# Fitting a nanobody to the helices of a DUF6966 protein

The surface this nanobody covers is a pair of helices on a DUF6966 domain-containing protein from Gammaproteobacteria, where greasy side chains lie among polar and charged ones. All structures and binding effects here are computed and would need confirming by experiment.

Target sequence: MKTLIQLLMTCEALLRSVGETFWADKIQAVLKRGGNSLDLYLLEEILSWYGGMGSFNDLMISEYNDHLVEGKDEEKLNNDLNRLRNEIYQEAVRLKRA

Starting nanobody: QVQLQESGGGLVQAGGSLRLSCKASGIILEDFVNTWYRQAPGKERELVALIYDEVTKYTVDSVKGRFTISRDNVQNTVYLEMNNLKPEDTAVYYCNAYDLDSSGDYWGQGTQVTVSS

The two are predicted to dock like this:
């Protein structure tokens, strides 16, 4: 069973590896405040990332977004990001309604 | 059949070092996100470090600078090198392999690390 913490840490590492520091830092801030568990306030913050223009949901890994993709499989990275993003959302919703 | 087998745990004095190994069979670790967890008596299991690929790694703040995760894809083994060990690092350490593409989530049985003061 995948945990929300594991998903967030994986996503932070992936984004930081390609120079996406804005979203990597937002994830890191939640992880530091939450420690080993995430309360309702932090879950609502995570869910707030998925709305509006320029949201986490709009993020794409691309050299045209100044990402460091040299020597990397851009399609695989974006597929993995998409899966992580979806699972983070679903798990945050599940934990909020638990 | 998938098997993850941890080794390298033991009793060590504070300030000492250990290197944990997790050898996999039945899966190719390179295709997975590999994670080390630990669980101290009476505490919840907590993530310590993870590796997405050779250059994409995460280490939690409490062990940052002391612990290093790495993977040898030829040996199909993930490692946790632990330096400057402290009594609070005492725990059972678990290896995990997690597949982003499926529900594959595999765990080893754990290896005990005991750090005496």
């Amino acid at each position: 069973m995948k945990t929300l913490i594991q998903l967030l840490m994986t996503c932070e590492a992936l984004l930081r590896s390609v120079g996406e520091t804005f979203w990597a830092d937002k994830i890191q801030a939640v992880l530091k405040r939450g420690g080993n568990s995430l309360d309702l306030y932090l879950l609502e913050e995570i869910l707030s990332w998925y709305g509006g223009m320029g949201s986490f949901n709009d993020l794409m890994i691309s050299e045209y977004n100044d990402h460091l993709v040299e020597g990397k499989d851009e399609e695989k990275l974006n597929n993995d990001l998409n899966r992580l993003r979806n699972e983070i959302y679903q798990e945050a919703v599940r934990l909020k309604r638990a | 059949q998938v098997q993850l087998q941890e080794s390298g745990g033991g009793l060590v004095q504070a300030g000492g070092s250990l290197r944990l190994s997790c050898k996999a069979s039945g899966i190719i670790l390179e295709d997975f996100v590999n994670t080390w967890y630990r669980q101290a008596p009476g505490k919840e299991r907590e993530l310590v470090a993870l590796i997405y690929d050779e250059v994409t790694k995460y280490t939690v703040d409490s062990v940052k600078g002391r612990f290093t995760i790495s993977r040898d894809n030829v040996q199909n083994t993930v490692y946790l090198e632990m330096n400057n060990l402290k009594p609070e690092d005492t725990a059972v350490y678990y290896c995990n392999a997690y597949d982003l593409d499926s529900s594959g989530d595999y765990w080893g049985q754990g290896t005990q690390v005991t750090v005496s003061s």

Numbering runs sequentially along each chain, without an antibody scheme. At the start, the binder's CDR2 loop lies across target Met9, Thr10 and Ala13 and reaches Asp80, while CDR3 spans from target Lys2 to Arg83, Leu84 and Glu87. Each round alters the incumbent, the best binder so far.

## 1. Ser102→Thr

Is Ser102→Thr bad news for binding?

Result: No, good news: predicted binding rises, and Thr102 joins the incumbent.

In CDR3, Ser102 has a backbone hydrogen bond to target Lys2, whereas threonine makes no lasting contact. Binder Tyr37 now rests against Lys2, and binder Asp105 loses its hydrogen bond to target Met1. These shifts do not clearly explain the gain.

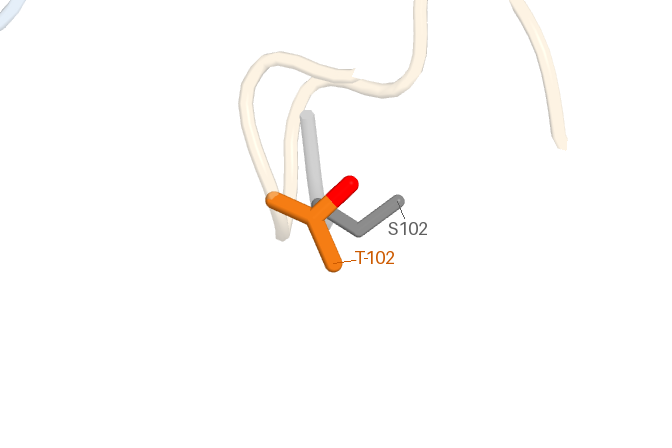
Ser102→Thr, with the old side chain gray and the new one orange; target residues, blue in the close-ups, are too distant to appear here. Dashes in these pictures mark polar contacts in a single prediction; the text goes by what most predictions agree on, which may be fewer bonds.

## 2. Leu100→Asp

Does Leu100→Asp bind more tightly or more loosely than the incumbent?

Result: Far more loosely, the prediction says.

Leu100 in CDR3 lies against target Asp80 and Leu84. The variant has no reliable pose, so its contacts are unknown, but a negative charge plausibly fits badly between an acid and a greasy leucine.

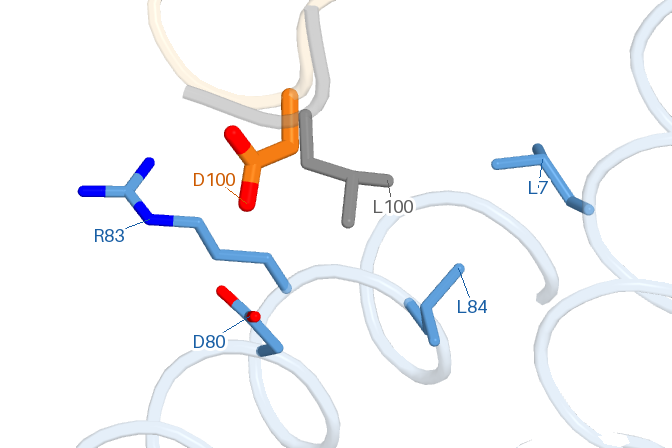
Leu100→Asp laid onto the earlier design's pose, with target Leu7, Asp80, Arg83 and Leu84.

## 3. Val55→Ile

If we swap in Val55→Ile, does the binder hold on any differently?

Result: Not really; the modelled hold is about the same, and Val55 stays.

This CDR2 valine only grazes target Ser17 and Lys72, and isoleucine grazes just Lys72. Binder Tyr58 also leaves target Glu12. At the rim, an extra carbon apparently finds little to bury.

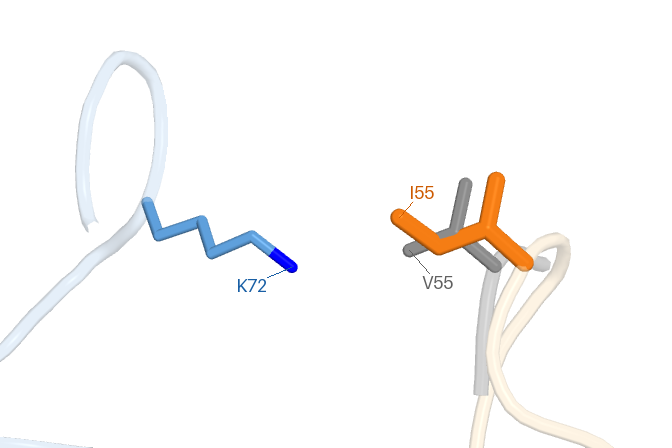
Val55→Ile beside target Lys72.

## 4. Leu29→Phe/Thr56→Val

Is Leu29→Phe/Thr56→Val bad news for binding?

Result: No, computed binding improves, and both substitutions carry forward.

Position 29 in CDR1 has no stable target contact either way. In CDR2, Thr56 touches target Ala13 and Ser17, while Val56 nestles against Thr10, Ala13 and Leu14. Binder Tyr52 moves from target Leu14 and Leu77 to Thr10. Trading a hydroxyl for a methyl should suit this largely nonpolar patch, though neither substitution is tested alone.

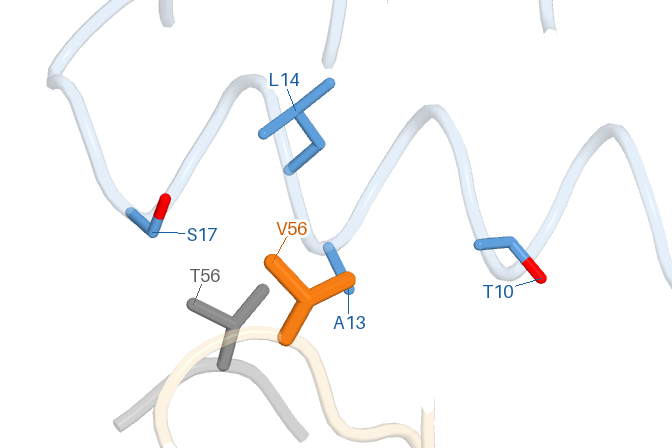
Thr56→Val among target Thr10, Ala13, Leu14 and Ser17.

## 5. Asp53→Asn/Asp105→Thr

Does Asp53→Asn/Asp105→Thr tighten or loosen binding?

Result: It loosens predicted binding, so both aspartates remain.

Asp53 in CDR2 forms a salt bridge with target Lys76, despite sitting near the like-charged Asp80. Asp105 in CDR3 merely brushes target Thr3. Neither replacement keeps a steady contact. The lost bridge is a plausible cost, but the two effects cannot be separated.

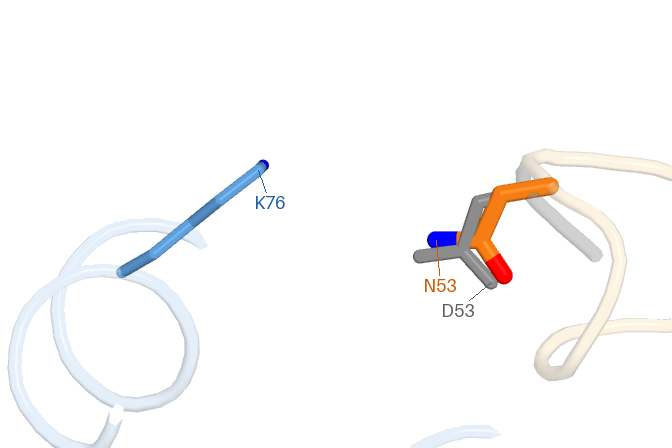
Asp53→Asn near target Lys76.

## 6. Leu50→Gln/Asp101→Asn

With Leu50→Gln/Asp101→Asn swapped in, does the hold change?

Result: Yes, the modelled hold is far weaker, and the pair is dropped.

Leu50 in CDR2 covers target Gln6, Met9 and Thr10. Glutamine hydrogen-bonds to Gln6 and Thr10 but abandons Met9. In CDR3, Asn101 gives up the aspartate's salt bridge to target Arg83, which binder Asp31 picks up. Either substitution could be responsible; together, their new polar contacts seem poor compensation.

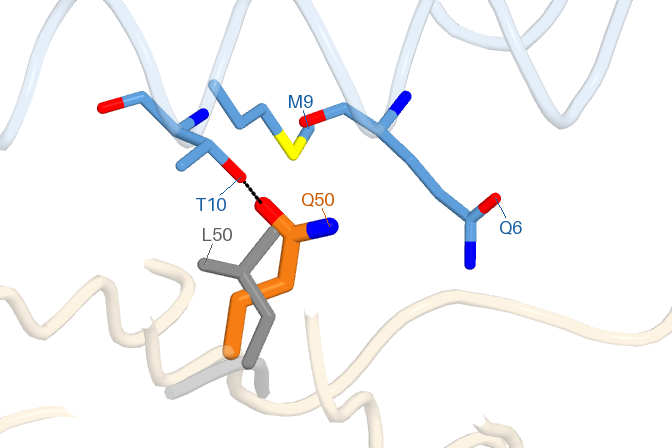
Leu50→Gln against target Gln6, Met9 and Thr10.

## 7. Leu100→Trp

Is Leu100→Trp bad news for binding?

Result: Yes, predicted binding suffers badly, and leucine stays.

Leu100 rests on target Leu84, and tryptophan spreads over Leu7, Thr10 and Arg83 as well. However, binder Tyr98 loses both its contact with target Leu7 and its hydrogen bond to Glu87. The large ring probably crowds out a useful neighbor.

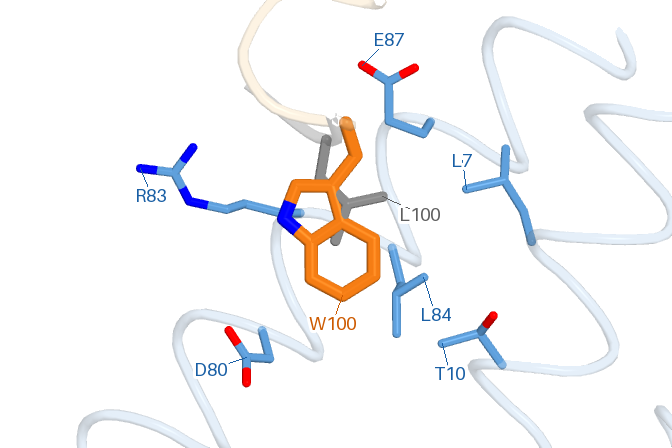
Leu100→Trp with target Leu7, Thr10, Asp80, Arg83, Leu84 and Glu87.

## 8. Tyr52→Leu

Does Tyr52→Leu bind more tightly or more loosely than the incumbent?

Result: More tightly in the prediction, making this the new incumbent.

Tyr52 in CDR2 lies against target Thr10 and Asp80 and hydrogen-bonds to Asp80 and Arg83. Leucine keeps the packing without the hydrogen bonds, and binder Val33 regains contact with target Thr10. A compact nonpolar side chain may fit better between the helices, and hydrogen bonds that compete with water can be worth little.

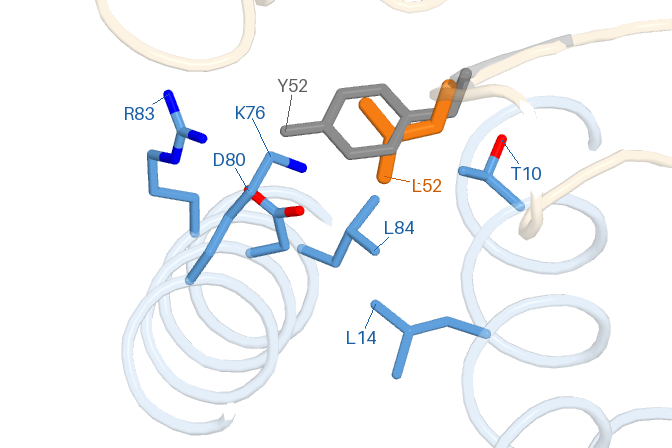
Tyr52→Leu with target Thr10, Leu14, Lys76, Asp80, Arg83 and Leu84.

## 9. Val33→Tyr/Leu52→Lys

If we swap in Val33→Tyr/Leu52→Lys, is the grip any different?

Result: Yes, the computed grip is much weaker, and neither is kept.

The pose shifts. Val33 in CDR1 sits on target Gln6 and Thr10, but tyrosine lands on Ala13 and Leu14. Lys52 leaves the leucine's place at target Thr10 and Asp80 and only skims Asp73. Binder Thr35 loses its hydrogen bond to target Gln6. Added bulk, added charge or both may dislodge the binder.

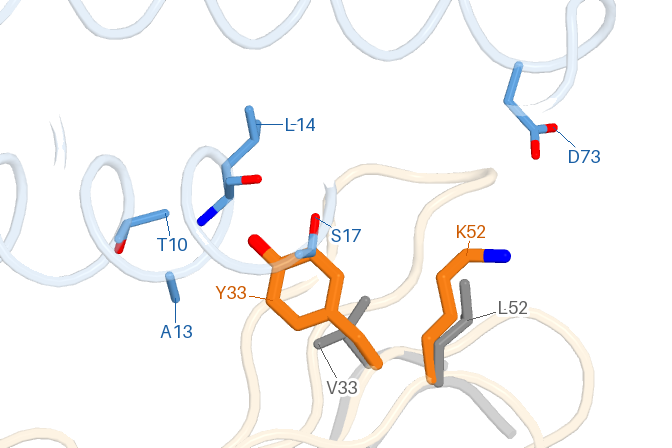
Val33→Tyr/Leu52→Lys, the old binder laid onto the new pose, with target Thr10, Ala13, Leu14, Ser17 and Asp73.

## 10. Asp101→Phe

Is Asp101→Phe bad news for binding?

Result: Yes, predicted binding falls, so Asp101 stays.

The aspartate's salt bridge to target Arg83 gives way to a glancing touch, much as with asparagine in round 6. Binder Tyr37 gains a hydrogen bond to target Gln6, apparently too little to replace the charge pairing.

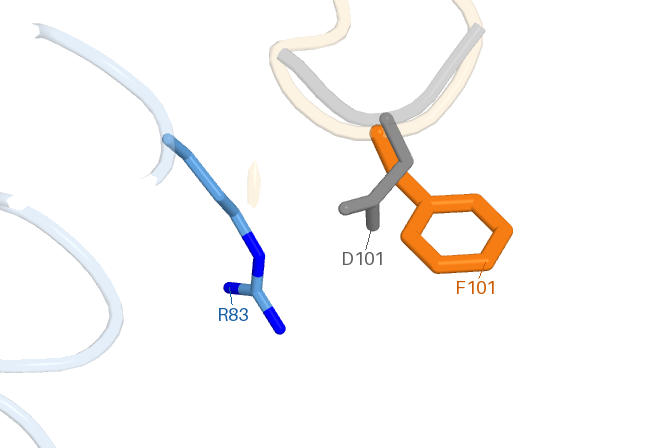
Asp101→Phe beside target Arg83.

## 11. Ser103→Thr

Does Ser103→Thr tighten or loosen binding?

Result: Neither; it is predicted to bind about as well, and the incumbent stands.

Ser103 in CDR3 hydrogen-bonds to target Glu87, which threonine hardly reaches. That bond therefore seems dispensable.

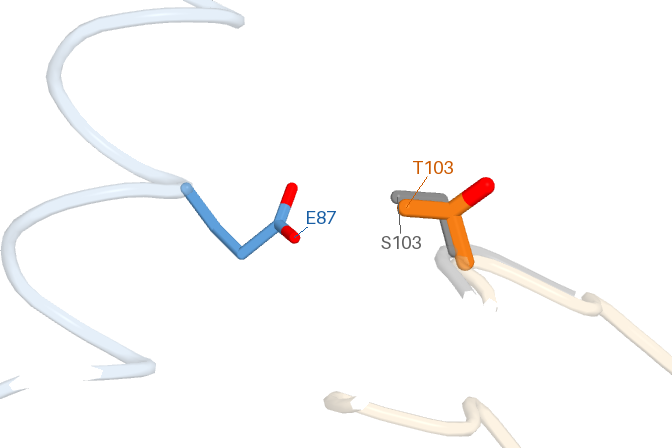
Ser103→Thr beside target Glu87.

## 12. Val33→Ser

With Val33→Ser swapped in, does the binder hold on differently?

Result: Yes, it loses some hold in the model, and valine remains.

Valine fits against target Gln6 and Thr10, while the smaller, polar serine just grazes Thr10. Binder Tyr37 replaces Thr35 in hydrogen-bonding to target Gln6, and binder Tyr58 slips off target Met9. Valine's branched shape probably helps seat this region.

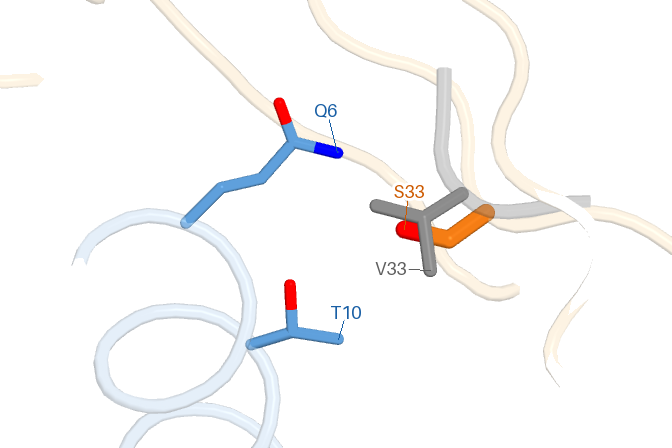
Val33→Ser with target Gln6 and Thr10.

## 13. Tyr58→Phe/Ser103→Phe

Is Tyr58→Phe/Ser103→Phe bad news for binding?

Result: Yes, computed binding drops sharply, and the pair is set aside.

In CDR2, Phe58 leans on target Met9 just as tyrosine does. Phe103 replaces the serine's hydrogen bond with a ring against target Glu87. Shielding that charge from water could be costly, but the contacts neither explain so large a drop nor show which substitution causes it.

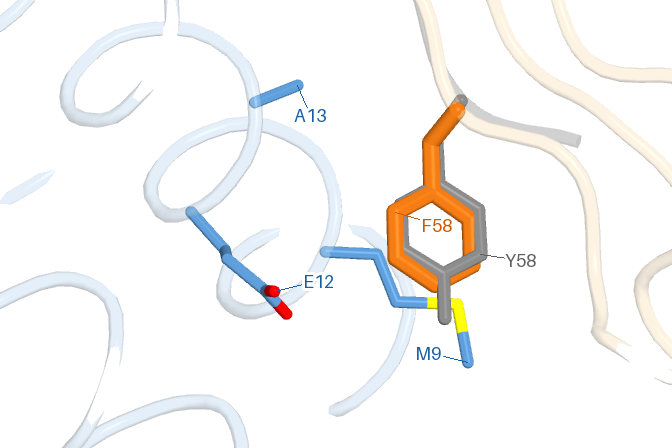
Tyr58→Phe with target Met9, Glu12 and Ala13.

## 14. Leu100→Asp

On the present incumbent, does Leu100→Asp tighten or loosen binding?

Result: It loosens predicted binding greatly, as in round 2, and is discarded.

Leucine now lies against target Arg83 and Leu84. Aspartate forms a salt bridge with Arg83, but leaves Leu84 and presses against the like-charged Glu87. Binder Tyr98 also loses target Leu7. Taken with round 7, this suggests a site that needs a medium-sized nonpolar side chain.

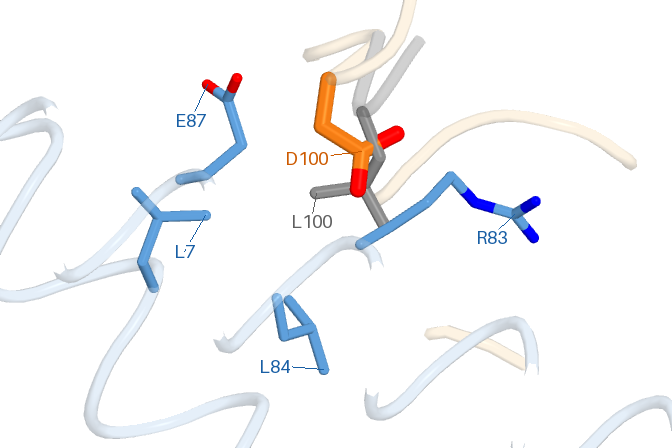
Leu100→Asp with target Leu7, Arg83, Leu84 and Glu87.

## 15. Leu50→Tyr

If we swap in Leu50→Tyr, does the hold change?

Result: Yes, the modelled hold is far poorer, and Leu50 stays.

The binder takes a different pose. Tyrosine keeps target Met9 but trades Gln6 and Thr10 for Glu12 and Leu31, hydrogen-bonding to Glu12. The ring is probably too large for the leucine's place. As in round 6, new hydrogen bonding here accompanies a poorer prediction.

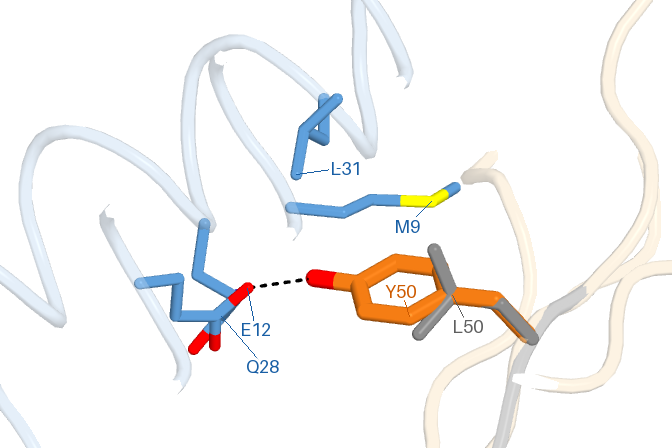
Leu50→Tyr, the old binder laid onto the new pose, with target Met9, Glu12, Gln28 and Leu31.

## 16. Ser103→Lys

Is Ser103→Lys bad news for binding?

Result: No, it is neutral news: predicted binding is about level, and serine stays.

Lysine turns the hydrogen bond with target Glu87 into a salt bridge, and binder Asp31 pairs with target Arg83. Meanwhile binder Val33 and Tyr98 lose target Thr10 and Leu7, respectively. The gains and losses may simply cancel.

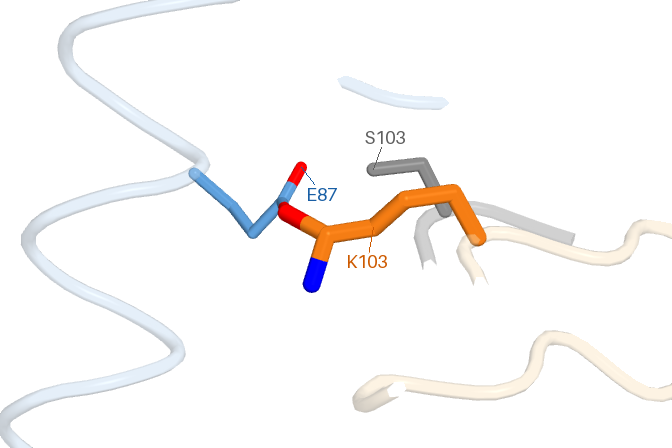
Ser103→Lys beside target Glu87.

## What this target wants

The best design is the incumbent from round 8, carrying Leu29→Phe/Tyr52→Leu/Thr56→Val/Ser102→Thr. It is predicted to bind far better than the starting nanobody, with a confidently modelled interface.

Final nanobody: QVQLQESGGGLVQAGGSLRLSCKASGIIFEDFVNTWYRQAPGKERELVALILDEVVKYTVDSVKGRFTISRDNVQNTVYLEMNNLKPEDTAVYYCNAYDLDTSGDYWGQGTQVTVSS

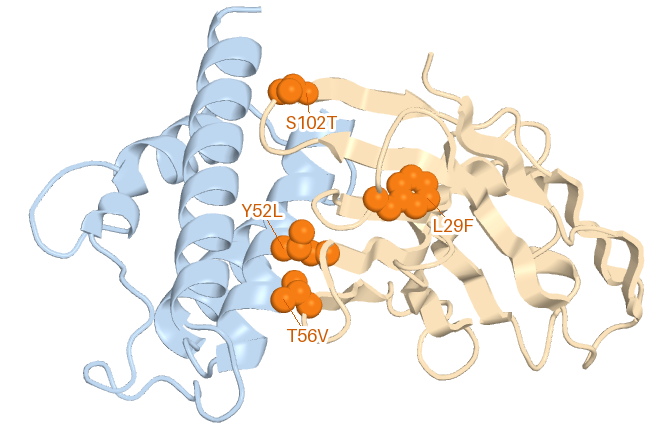
The final complex, target pale blue and binder pale orange, with side chains that differ from the start as orange spheres.

The predictions favor compact nonpolar side chains at the center. Binder Val33, Leu50 and Leu52 gather around target Thr10, and Leu100 covers target Arg83 and Leu84. Val56 suits target Ala13 and Leu14, though its benefit is seen only alongside Phe29.

Around this core, they favor an acid at binder position 101 for target Arg83 and, less certainly, at 53 for Lys76. Binder Thr35 and Asn96 hydrogen-bond to target Gln6, Leu47 and Tyr58 cover Met9, and Tyr98 links Leu7 and Glu87, although none is varied alone. Binder position 55 tolerates isoleucine, and 103 accepts threonine or lysine.

The predictions argue against large rings at binder positions 50 and 100, an acid at 100, and shrinking Val33 to serine. Above all, they disfavor giving up snug nonpolar packing in the core for an extra hydrogen bond or salt bridge.